A lysine near the end of a glutamate-rich helix marked the binding site on the target, a bacterial DUF4258 domain-containing protein. The binder was an antibody Fv. All structures and outcomes here were model predictions, and experiments might show otherwise.

Target: MKLPKNREKISWTKHSKRKMRQYQLSEKRVLRILRHPDRTEEGIAPGTTASMEITGTKKHPTEAWVMYLLLKKPKGIKIISAWRYPGRTPAGERPIIPEDTLEELEKLMKLDII

Starting design: VH: QVQLQESGPGLVKPSETLSLTCTVSGFLNPTDLFHWVRQAPGKGLEWLGVIAYSGKTLYNTPFTSRLTISVDTSKNQFSLKLSSVTAADTAVYYCARKVNVSKLHWGQGTLVTVSS VL: EIVLTQSPDFQSVTPKEKVTITCRASQSVGLFLHWYQQKPDQSPKLLIKHASFLQSGIPSRFSGSGSGTDFTLTINSLEAEDAATYYCQQAYSKLLTFGQGTKLEIK

A model of the two together, with the target as the first chain:
């Protein structure tokens, strides 16, 4: 997708930064995945999108995933999580999502009531 | 560790108001959610509603006209009032604290009987 | 409103048998489905979160699977202490809902 020119419109949750350090995913790599994904999945949680880049080698392919939320007021992108998967997710199957990311997603969904 | 204890009268007369308090020991996080759940004898779990630390509430549809949930952050308490009770409101009432999506702490439950 | 329908409502089982309990949601809940065990006169106890993540202290004979609308709780080699009522609960919506429960008894 087309990314905003002003990087202040891209926010990174504490959780996403922790996962990026865990999986050695740079901000530049994450933004590249958003710009040119090999696969995109919508609706894992309400309003969320996950985009993936094939990584590794042709013989031993792996995946890098980025989960994000598109903001409307003001327009922007909130990066929720990022992770690596040590294989390929078959077409038609949903990605395996880290448990701690599922916990973060539920927390974010409940903040609406606050 | 955070603990929850329900308290209130075990017997309530029909047409009166059922009133319960849940006391939370320990620190309250502003992001926590506080639920009330009940279980009639021999029946399944029934979610009544939730209150956020801010006081914002959401009630299950059948109870919107009769149910009030409130919070007193100075006392670490949240309360339930159910008006115009009938025998159908006889149940064990549980309070529960949701710290995050996977950590739901339940009180022990208290039986409230609606009878003359 | 998301309705959860469990099957069966009741099952009488022989120890050491495999038990399967299903939960069907009226609309997709993704992976945001949890399983609870409730023994008589006790508060519910969380067994499995997010469809498949077994909680600390829960025996490995318990497992969960599924996503979207169809979920399964499995007990491999049932033990007598597993006699209880089991509930699924979705956490996708702000309005929490429980399945109607599945009561498990030992033959």
């Amino acid at each position: 997708m087309k990314l905003p020119k002003n990087r202040e419109k891209i926010s990174w949750t504490k959780h996403s930064k922790r996962k990026m350090r865990q999986y050695q995913l740079s901000e530049k790599r994450v933004l590249r995945i958003l710009r040119h994904p090999d696969r995109t999945e919508e609706g894992i949680a309400p309003g969320t999108t996950a985009s993936m880049e094939i990584t590794g080698t042709k013989k031993h392919p792996t995946e890098a995933w980025v989960m994000y939320l598109l903001l409307k007021k003001p327009k922007g992108i909130k990066i929720i999580s990022a992770w690596r998967y040590p294989g390929r997710t078959p077409a038609g199957e949903r990605p395996i999502i880290p448990e701690d990311t599922l916990e973060e997603l539920e927390k974010l969904m409940k903040l609406d009531i606050i | 560790q955070v603990q929850l204890q329900e308290s209130g009268p075990g017997l309530v007369k029909p047409s009166e108001t059922l009133s319960l308090t849940c006391t939370v020991s320990g620190f309250l996080n502003p992001t926590d959610l506080f639920h009330w759940v009940r279980q009639a004898p021999g029946k399944g779990l029934e979610w009544l509603g939730v209150i956020a630390y801010s006081g914002k509430t959401l009630y299950n549809t059948p109870f919107t006209s009769r149910l009030t949930i409130s919070v007193d952050t100075s006392k670490n308490q949240f309360s339930l009032k159910l008006s115009s009770v009938t025998a159908a409101d006889t149940a064990v009432y549980y309070c529960a604290r949701k710290v995050n999506v996977s950590k739901l702490h339940w009180g022990q439950g208290t039986l409230v009987t609606v009878s003359s | 409103e998301i309705v959860l329908t469990q099957s069966p409502d009741f099952q009488s089982v022989t120890p050491k048998e495999k038990v399967t309990i299903t939960c069907r949601a009226s609309q997709s809940v993704g992976l945001f489905l949890h399983w609870y065990q409730q023994k008589p006169d006790q508060s519910p106890k969380l067994l499995i979160k997010h469809a498949s993540f077994l909680q600390s202290g829960i025996p490995s004979r318990f497992s969960g699977s599924g996503s979207g609308t169809d979920f399964t709780l499995t007990i491999n080699s049932l033990e007598a202490e597993d006699a209880a009522t089991y509930y699924c609960q979705q956490a996708y919506s702000k309005l929490l809902t429980f399945g109607q429960g599945t009561k498990l008894e030992i033959k």

The prefixes H: and L: denote the binder's heavy and light chains, each numbered sequentially; target residues carry no prefix.

## Mutant 1

H:Leu58Trp, H:Val101Lys, H:Ser102His and L:Lys49Asn came together. H:Leu58 had grazed Ile113, H:Val101 had rested on Glu103 and Glu106, H:Ser102 had brushed Glu103, and L:Lys49 had formed salt bridges with Glu99 and Glu103.

The predicted consequence was greatly weakened binding relative to the starting design. No reliable pose emerged, leaving the cause unresolved.

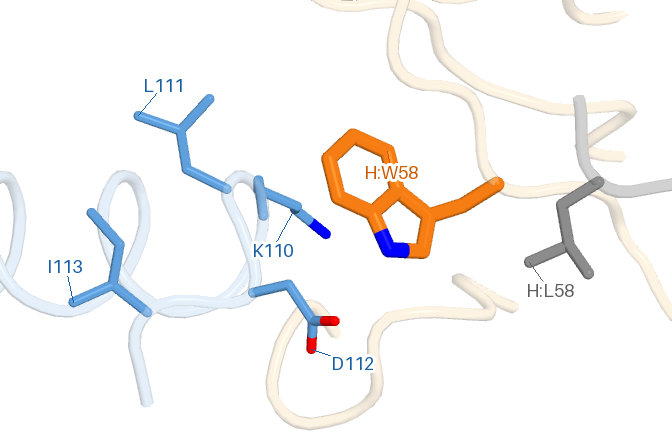
H:Leu58Trp near Asp112 and Ile113, with the old side chain gray, the new one orange and target residues blue. Only one of the repeated predictions is pictured each time, with dashes for its possible hydrogen bonds; a bond that most other predictions lack is treated as absent in the text.

## Mutant 2

H:Thr31Asp replaced a residue grazing Ile114, and L:Lys94Asn one paired with Asp112.

If these substitutions were made, the model indicated, the starting design would remain the better binder. L:Asn94 lay against Ile113, while H:Asp31 only skimmed Lys110 and Ile114. Losing the Asp112 salt bridge probably contributed.

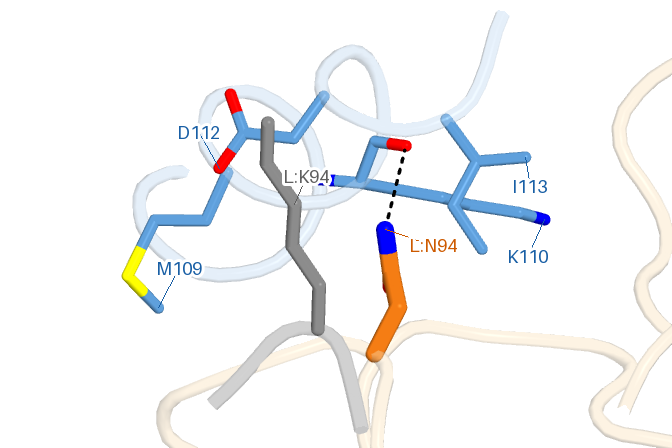
L:Lys94Asn beside Asp112 and Ile113.

## Mutant 3

H:Leu58Ile and L:Leu96Asp changed leucines in marginal contact with Ile113 and Lys110, respectively.

With this pair, predicted binding improved, and the mutant became the current lead. H:Ile58 packed against Lys110, and L:Asp96 formed a salt bridge to it. Together they apparently suited both parts of a lysine, its hydrocarbon stem and its charged tip.

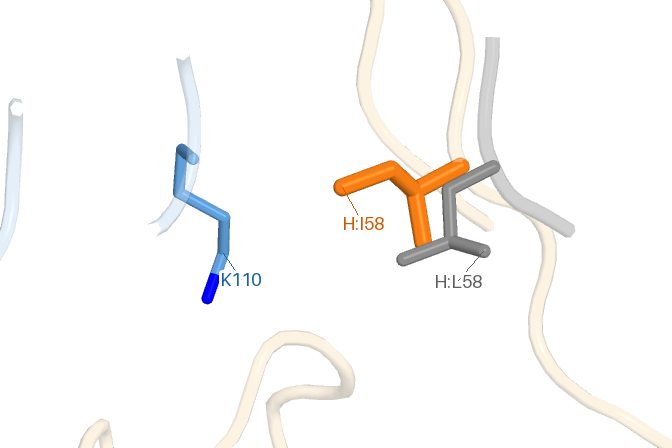
H:Leu58Ile beside Lys110, with the old binder overlaid on the new pose.

## Mutant 4

L:Phe32Lys, L:His50Tyr, L:Phe53Asn and L:Tyr92Phe altered the light chain's aromatic surface. L:Phe32 had covered a patch including Ala45, Leu102, Leu105 and Met109, and L:His50 had hydrogen-bonded to Glu99 and Glu106. L:Phe53 had touched Glu99, and L:Tyr92 had touched Pro46.

Computed binding afterwards was far weaker, with no dependable pose. Placing a charge against the hydrophobic patch was one plausible cause.

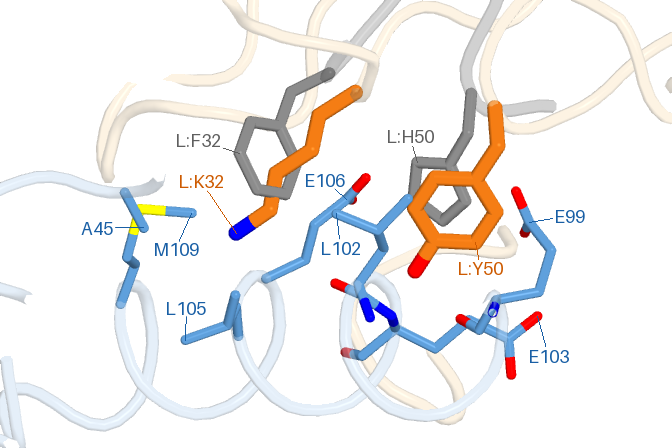
L:His50Tyr and L:Phe32Lys overlaid on the earlier pose, near Leu102, Glu106 and Met109.

## Mutant 5

H:Lys56Arg and H:Asn100Ser accompanied L:Gly30Met and L:Leu31Tyr. H:Lys56 had paired with Asp112, H:Asn100 had contacted Glu103, L:Gly30 had lacked a steady partner, and L:Leu31 had scarcely reached Leu102.

This mutant was predicted to bind more tightly and became the current lead. L:Met30 met Ile44 and Arg94, while L:Tyr31 lay against Arg94, Ile97 and Leu102 and hydrogen-bonded to the Pro95 backbone. H:Arg56 kept the salt bridge and added Leu111; H:Ser100 made no lasting contact. Wider coverage of the target's loops probably helped.

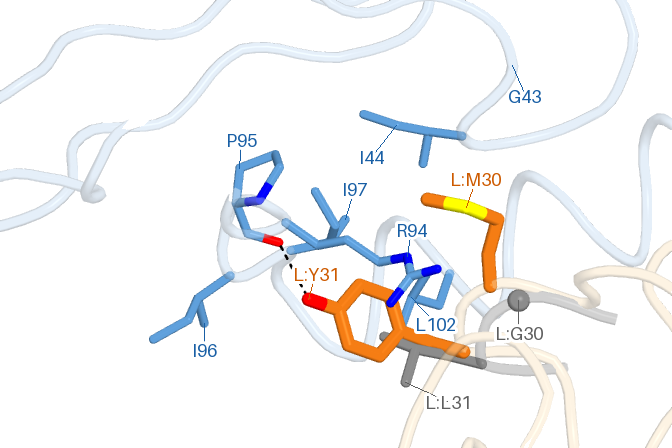
L:Leu31Tyr and L:Gly30Met among Ile44, Arg94, Pro95 and Ile97.

## Mutant 6

L:Tyr31Arg and L:Tyr92Lys replaced tyrosines hydrogen-bonded to the backbones of Pro95 and Gly43, respectively.

The modelled consequence was severely weakened binding. The pose shifted, with L:Arg31 merely grazing Leu102 and L:Lys92 skimming Pro46 and Met109. Flexible cations seemed unable to reproduce the tyrosines' packing and backbone bonds.

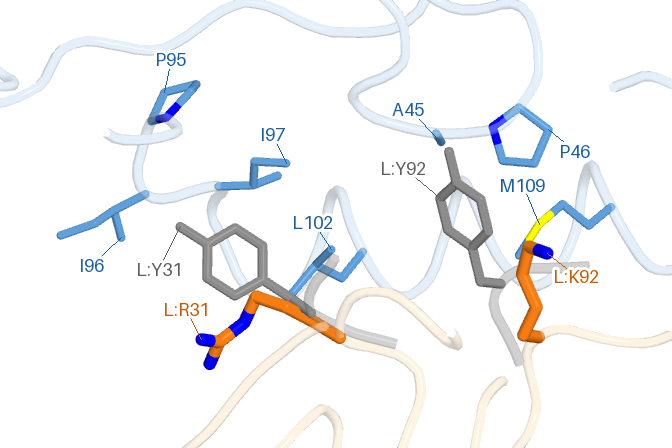
L:Tyr31Arg and L:Tyr92Lys near Pro46, Pro95 and Leu102.

## Mutant 7

This mutant combined H:Thr31Glu, H:Ala52Met, H:Ile58Tyr and H:Lys98Arg. In that order, the old residues had made a backbone hydrogen bond to Lys107, brushed Leu111, rested on Lys110 and paired with Glu106.

If these went ahead, the current lead was expected to remain the better binder. H:Glu31 paired with Lys107, H:Met52 met Leu111, H:Tyr58 hydrogen-bonded to Asp112, and H:Arg98 retained Glu106. Lost packing and backbone bonding around Lys110 may have outweighed the gains.

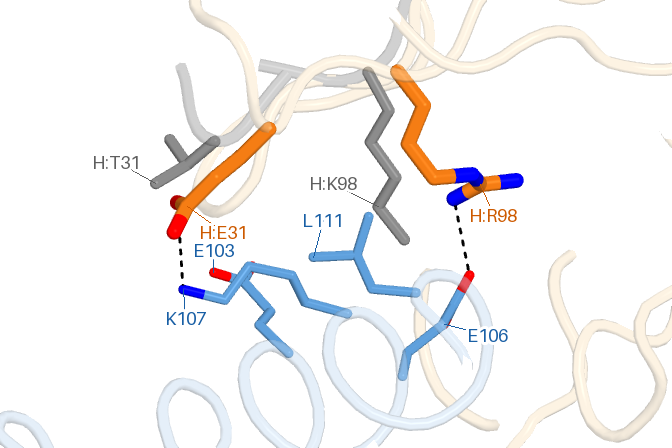
H:Thr31Glu and H:Lys98Arg near Glu106, Lys107 and Leu111.

## Mutant 8

H:Thr31Asp and H:Val50Ala joined L:His34Lys and L:His50Met. H:Thr31 had engaged Lys107, H:Val50 had touched Lys110, and both histidines had hydrogen-bonded to Glu106, L:His50 also to Glu99.

With these substitutions, predicted binding weakened sharply. The binder could not be placed reliably, so disrupted bonding to Glu106 remained only a possible explanation.

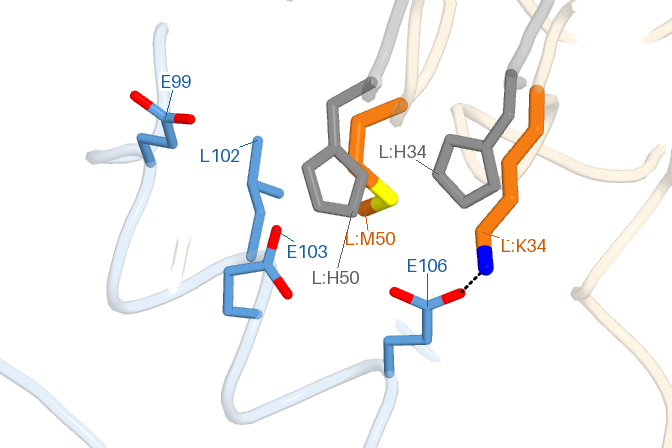
L:His50Met and L:His34Lys near Glu99 and Glu106.

## Mutant 9

H:Arg56Lys and L:Tyr31Leu restored starting residues. The arginine had contacted Leu111 and Asp112, and the tyrosine Arg94, Pro95, Ile97 and Leu102.

Modelled binding after the reversions was weaker. H:Lys56 kept the Asp112 salt bridge but lost Leu111, and L:Leu31 reached only Leu102. Leucine's lack of a ring and hydroxyl probably cost the loop contacts.

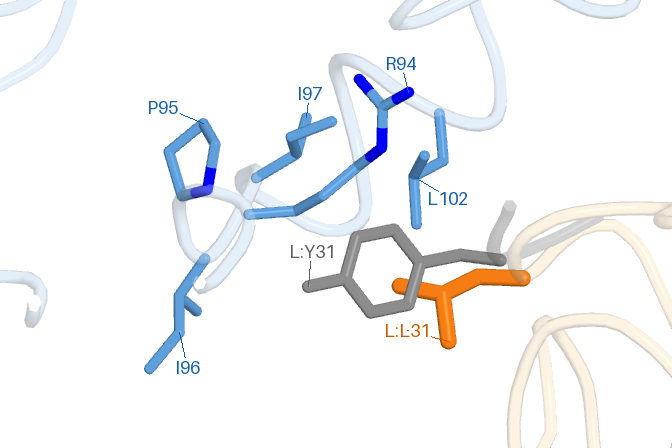
L:Tyr31Leu beside Arg94, Pro95, Ile97 and Leu102.

## Mutant 10

H:Thr31Asp came with the framework substitution L:Lys49His. The threonine's backbone had bonded to Lys107, and L:Lys49 had paired with Glu103.

The prediction was a tighter binder, which became the current lead. H:Asp31 formed a salt bridge with Lys107, L:His49 hydrogen-bonded to Glu99, and H:Ser100 and H:Ser102 gained hydrogen bonds to Glu103. This polar network probably helped. H:Thr31Asp had also appeared in losing mutants, so any benefit may have depended on context.

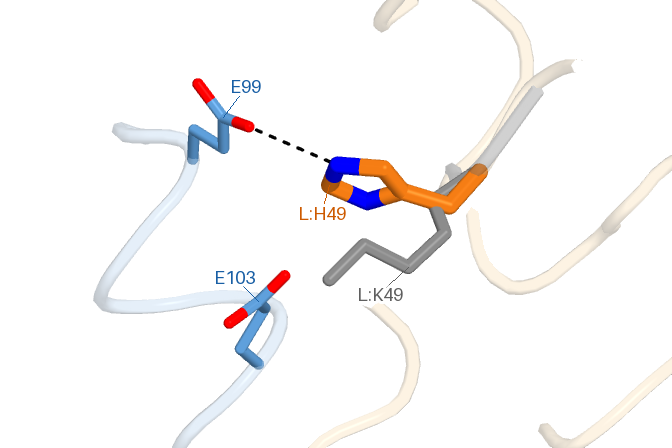
L:Lys49His beside Glu99 and Glu103.

## Mutant 11

The substitutions were L:Phe32Tyr, L:Phe53Met, L:Ala91Ser and L:Asp96Glu. The old residues had engaged the hydrophobic patch around Leu105, then Glu99, Glu106 and Lys110, respectively.

The computed consequence was much weaker binding. In a shifted pose, L:Tyr32 and L:Ser91 made only faint contact, while L:Met53 retained Glu99. L:Glu96 still paired with Lys110 but approached the like-charged Glu106. Repulsion and added hydroxyls in close quarters may both have hurt.

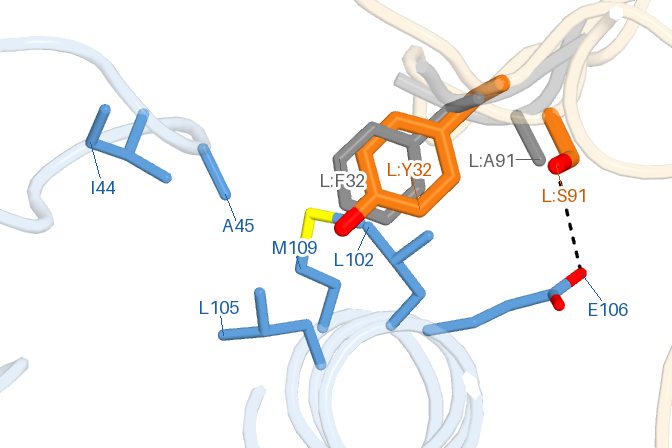
L:Phe32Tyr and L:Ala91Ser near Leu105, Glu106 and Met109.

## Mutant 12

H:Leu33Gln replaced a side chain lying against Lys110 and Leu111, and H:Val50Gln one that by then only brushed Lys110.

If both were adopted, the current lead would keep its predicted advantage. H:Gln33 retained Lys110 but lost Leu111, and H:Gln50 stayed marginal. Polar amides seemed less suited to this nonpolar packing.

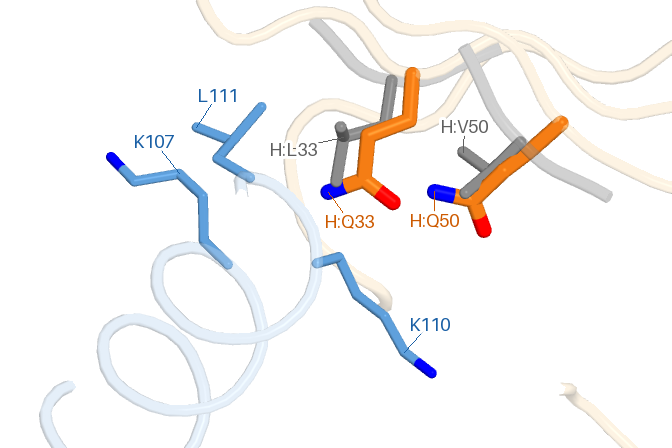
H:Leu33Gln and H:Val50Gln beside Lys110 and Leu111.

## Mutant 13

H:Arg56His was paired with L:Phe53Gln. The arginine had touched Asp112 and bonded to the Lys110 backbone; the phenylalanine had covered Glu99.

With these changes, modelled binding weakened. H:His56 met Leu111 and hydrogen-bonded to Asp112, but L:Gln53 hardly reached Glu99, and H:Lys98 lost its Glu106 salt bridge. The losses presumably dominated.

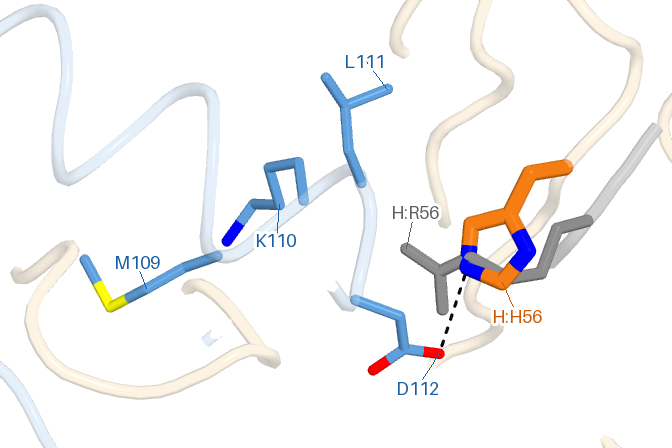
H:Arg56His near Lys110, Leu111 and Asp112.

## Mutant 14

L:Phe53Arg replaced the ring over Glu99, and L:Tyr92Phe a tyrosine that had contacted Ala45, Pro46 and the Gly43 backbone.

Predicted binding afterwards was far weaker. L:Arg53 bonded to the Ile97 backbone instead of pairing with Glu99. L:Phe92 touched Pro46 and Met109 but lacked the hydroxyl for Gly43, and L:Tyr31 lost its Pro95 bond. A loosened hold on the loops was a likely factor.

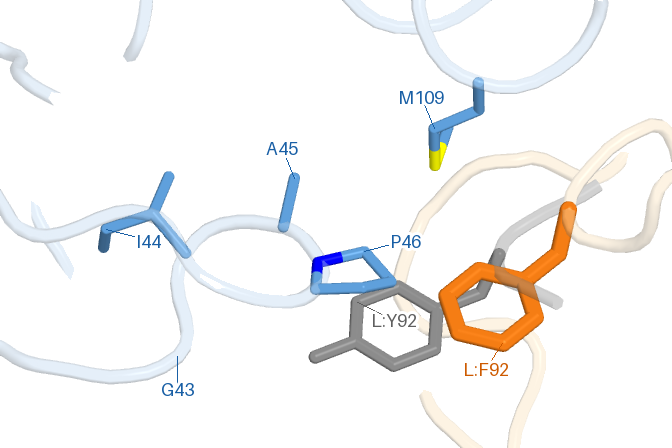
L:Tyr92Phe near Gly43, Pro46 and Met109.

## Mutant 15

H:Val101Leu enlarged a residue resting on Glu103, and L:Tyr31Phe removed the hydroxyl bonded to Pro95.

The model judged this binder much looser than the current lead. L:Phe31 kept Arg94 and Leu102 but lost Pro95 and Ile97. H:Leu101 only skimmed Glu103 and Glu106, and its neighbouring serines released Glu103. Either the missing hydroxyl or the extra bulk could have been responsible.

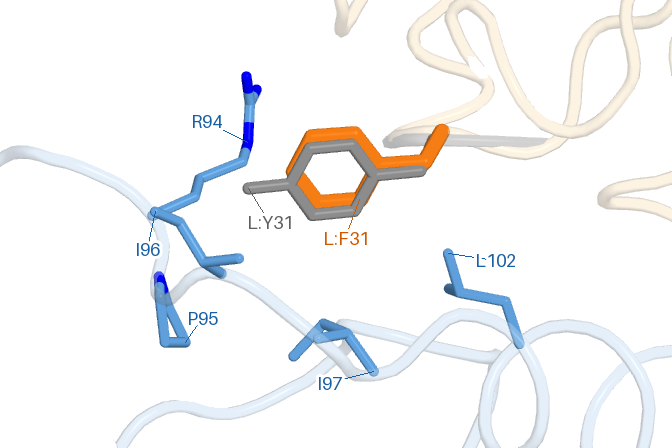
L:Tyr31Phe beside Arg94, Pro95 and Ile97.

## Mutant 16

H:Ser100Pro, L:Tyr31Leu, L:His49Lys and L:Ser52Thr were combined. The first three old residues had hydrogen-bonded to Glu103, Pro95 and Glu99, respectively; L:Ser52 had lacked a steady partner.

The predicted consequence was a large loss of binding. H:Pro100 grazed Glu103, L:Leu31 kept only Leu102, and L:Thr52 remained unengaged. Salt bridges from L:Lys49 to Glu99 and Glu103 apparently could not compensate.

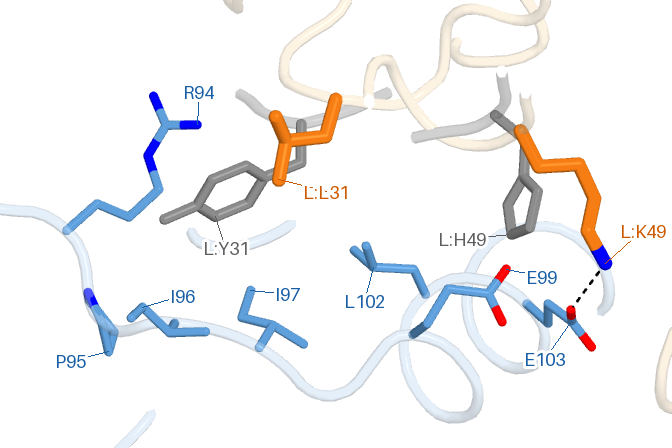
L:Tyr31Leu and L:His49Lys near Pro95, Glu99, Leu102 and Glu103.

## What the predictions favored

Mutant 10 was the best design, predicted to bind far better than the start. It carried H:Thr31Asp, H:Lys56Arg, H:Leu58Ile, H:Asn100Ser, L:Gly30Met, L:Leu31Tyr, L:Lys49His and L:Leu96Asp.

Final design: VH: QVQLQESGPGLVKPSETLSLTCTVSGFLNPDDLFHWVRQAPGKGLEWLGVIAYSGRTIYNTPFTSRLTISVDTSKNQFSLKLSSVTAADTAVYYCARKVSVSKLHWGQGTLVTVSS VL: EIVLTQSPDFQSVTPKEKVTITCRASQSVMYFLHWYQQKPDQSPKLLIHHASFLQSGIPSRFSGSGSGTDFTLTINSLEAEDAATYYCQQAYSKLDTFGQGTKLEIK

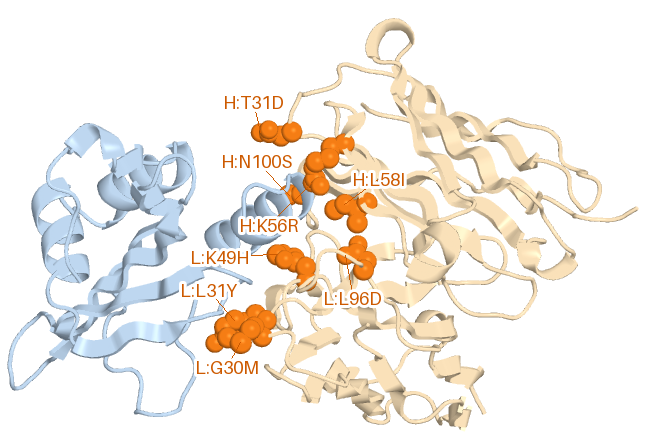
The final complex, with the target pale blue, the binder pale orange and substituted side chains as orange spheres.

Because substitutions always came in groups, individual preferences remained inferences. Around Lys110, the predictions favored aliphatic packing from H:Leu33 and H:Ile58 and a short acid, L:Asp96. Nearby, H:Asp31 complemented Lys107, while H:Arg56 and L:Lys94 faced Asp112. The helix glutamates suited hydrogen bonds from L:His34, L:His49, L:His50, H:Ser100 and H:Ser102, alongside a salt bridge from H:Lys98.

The models also favored L:Phe32 on the hydrophobic patch, L:Phe53 over Glu99, and L:Met30, L:Tyr31 and L:Tyr92 against the loops, with both hydroxyls reaching backbone. They argued against exchanging those rings for charges, removing those hydroxyls, making the aliphatic contacts polar, or extending an acid toward Glu106.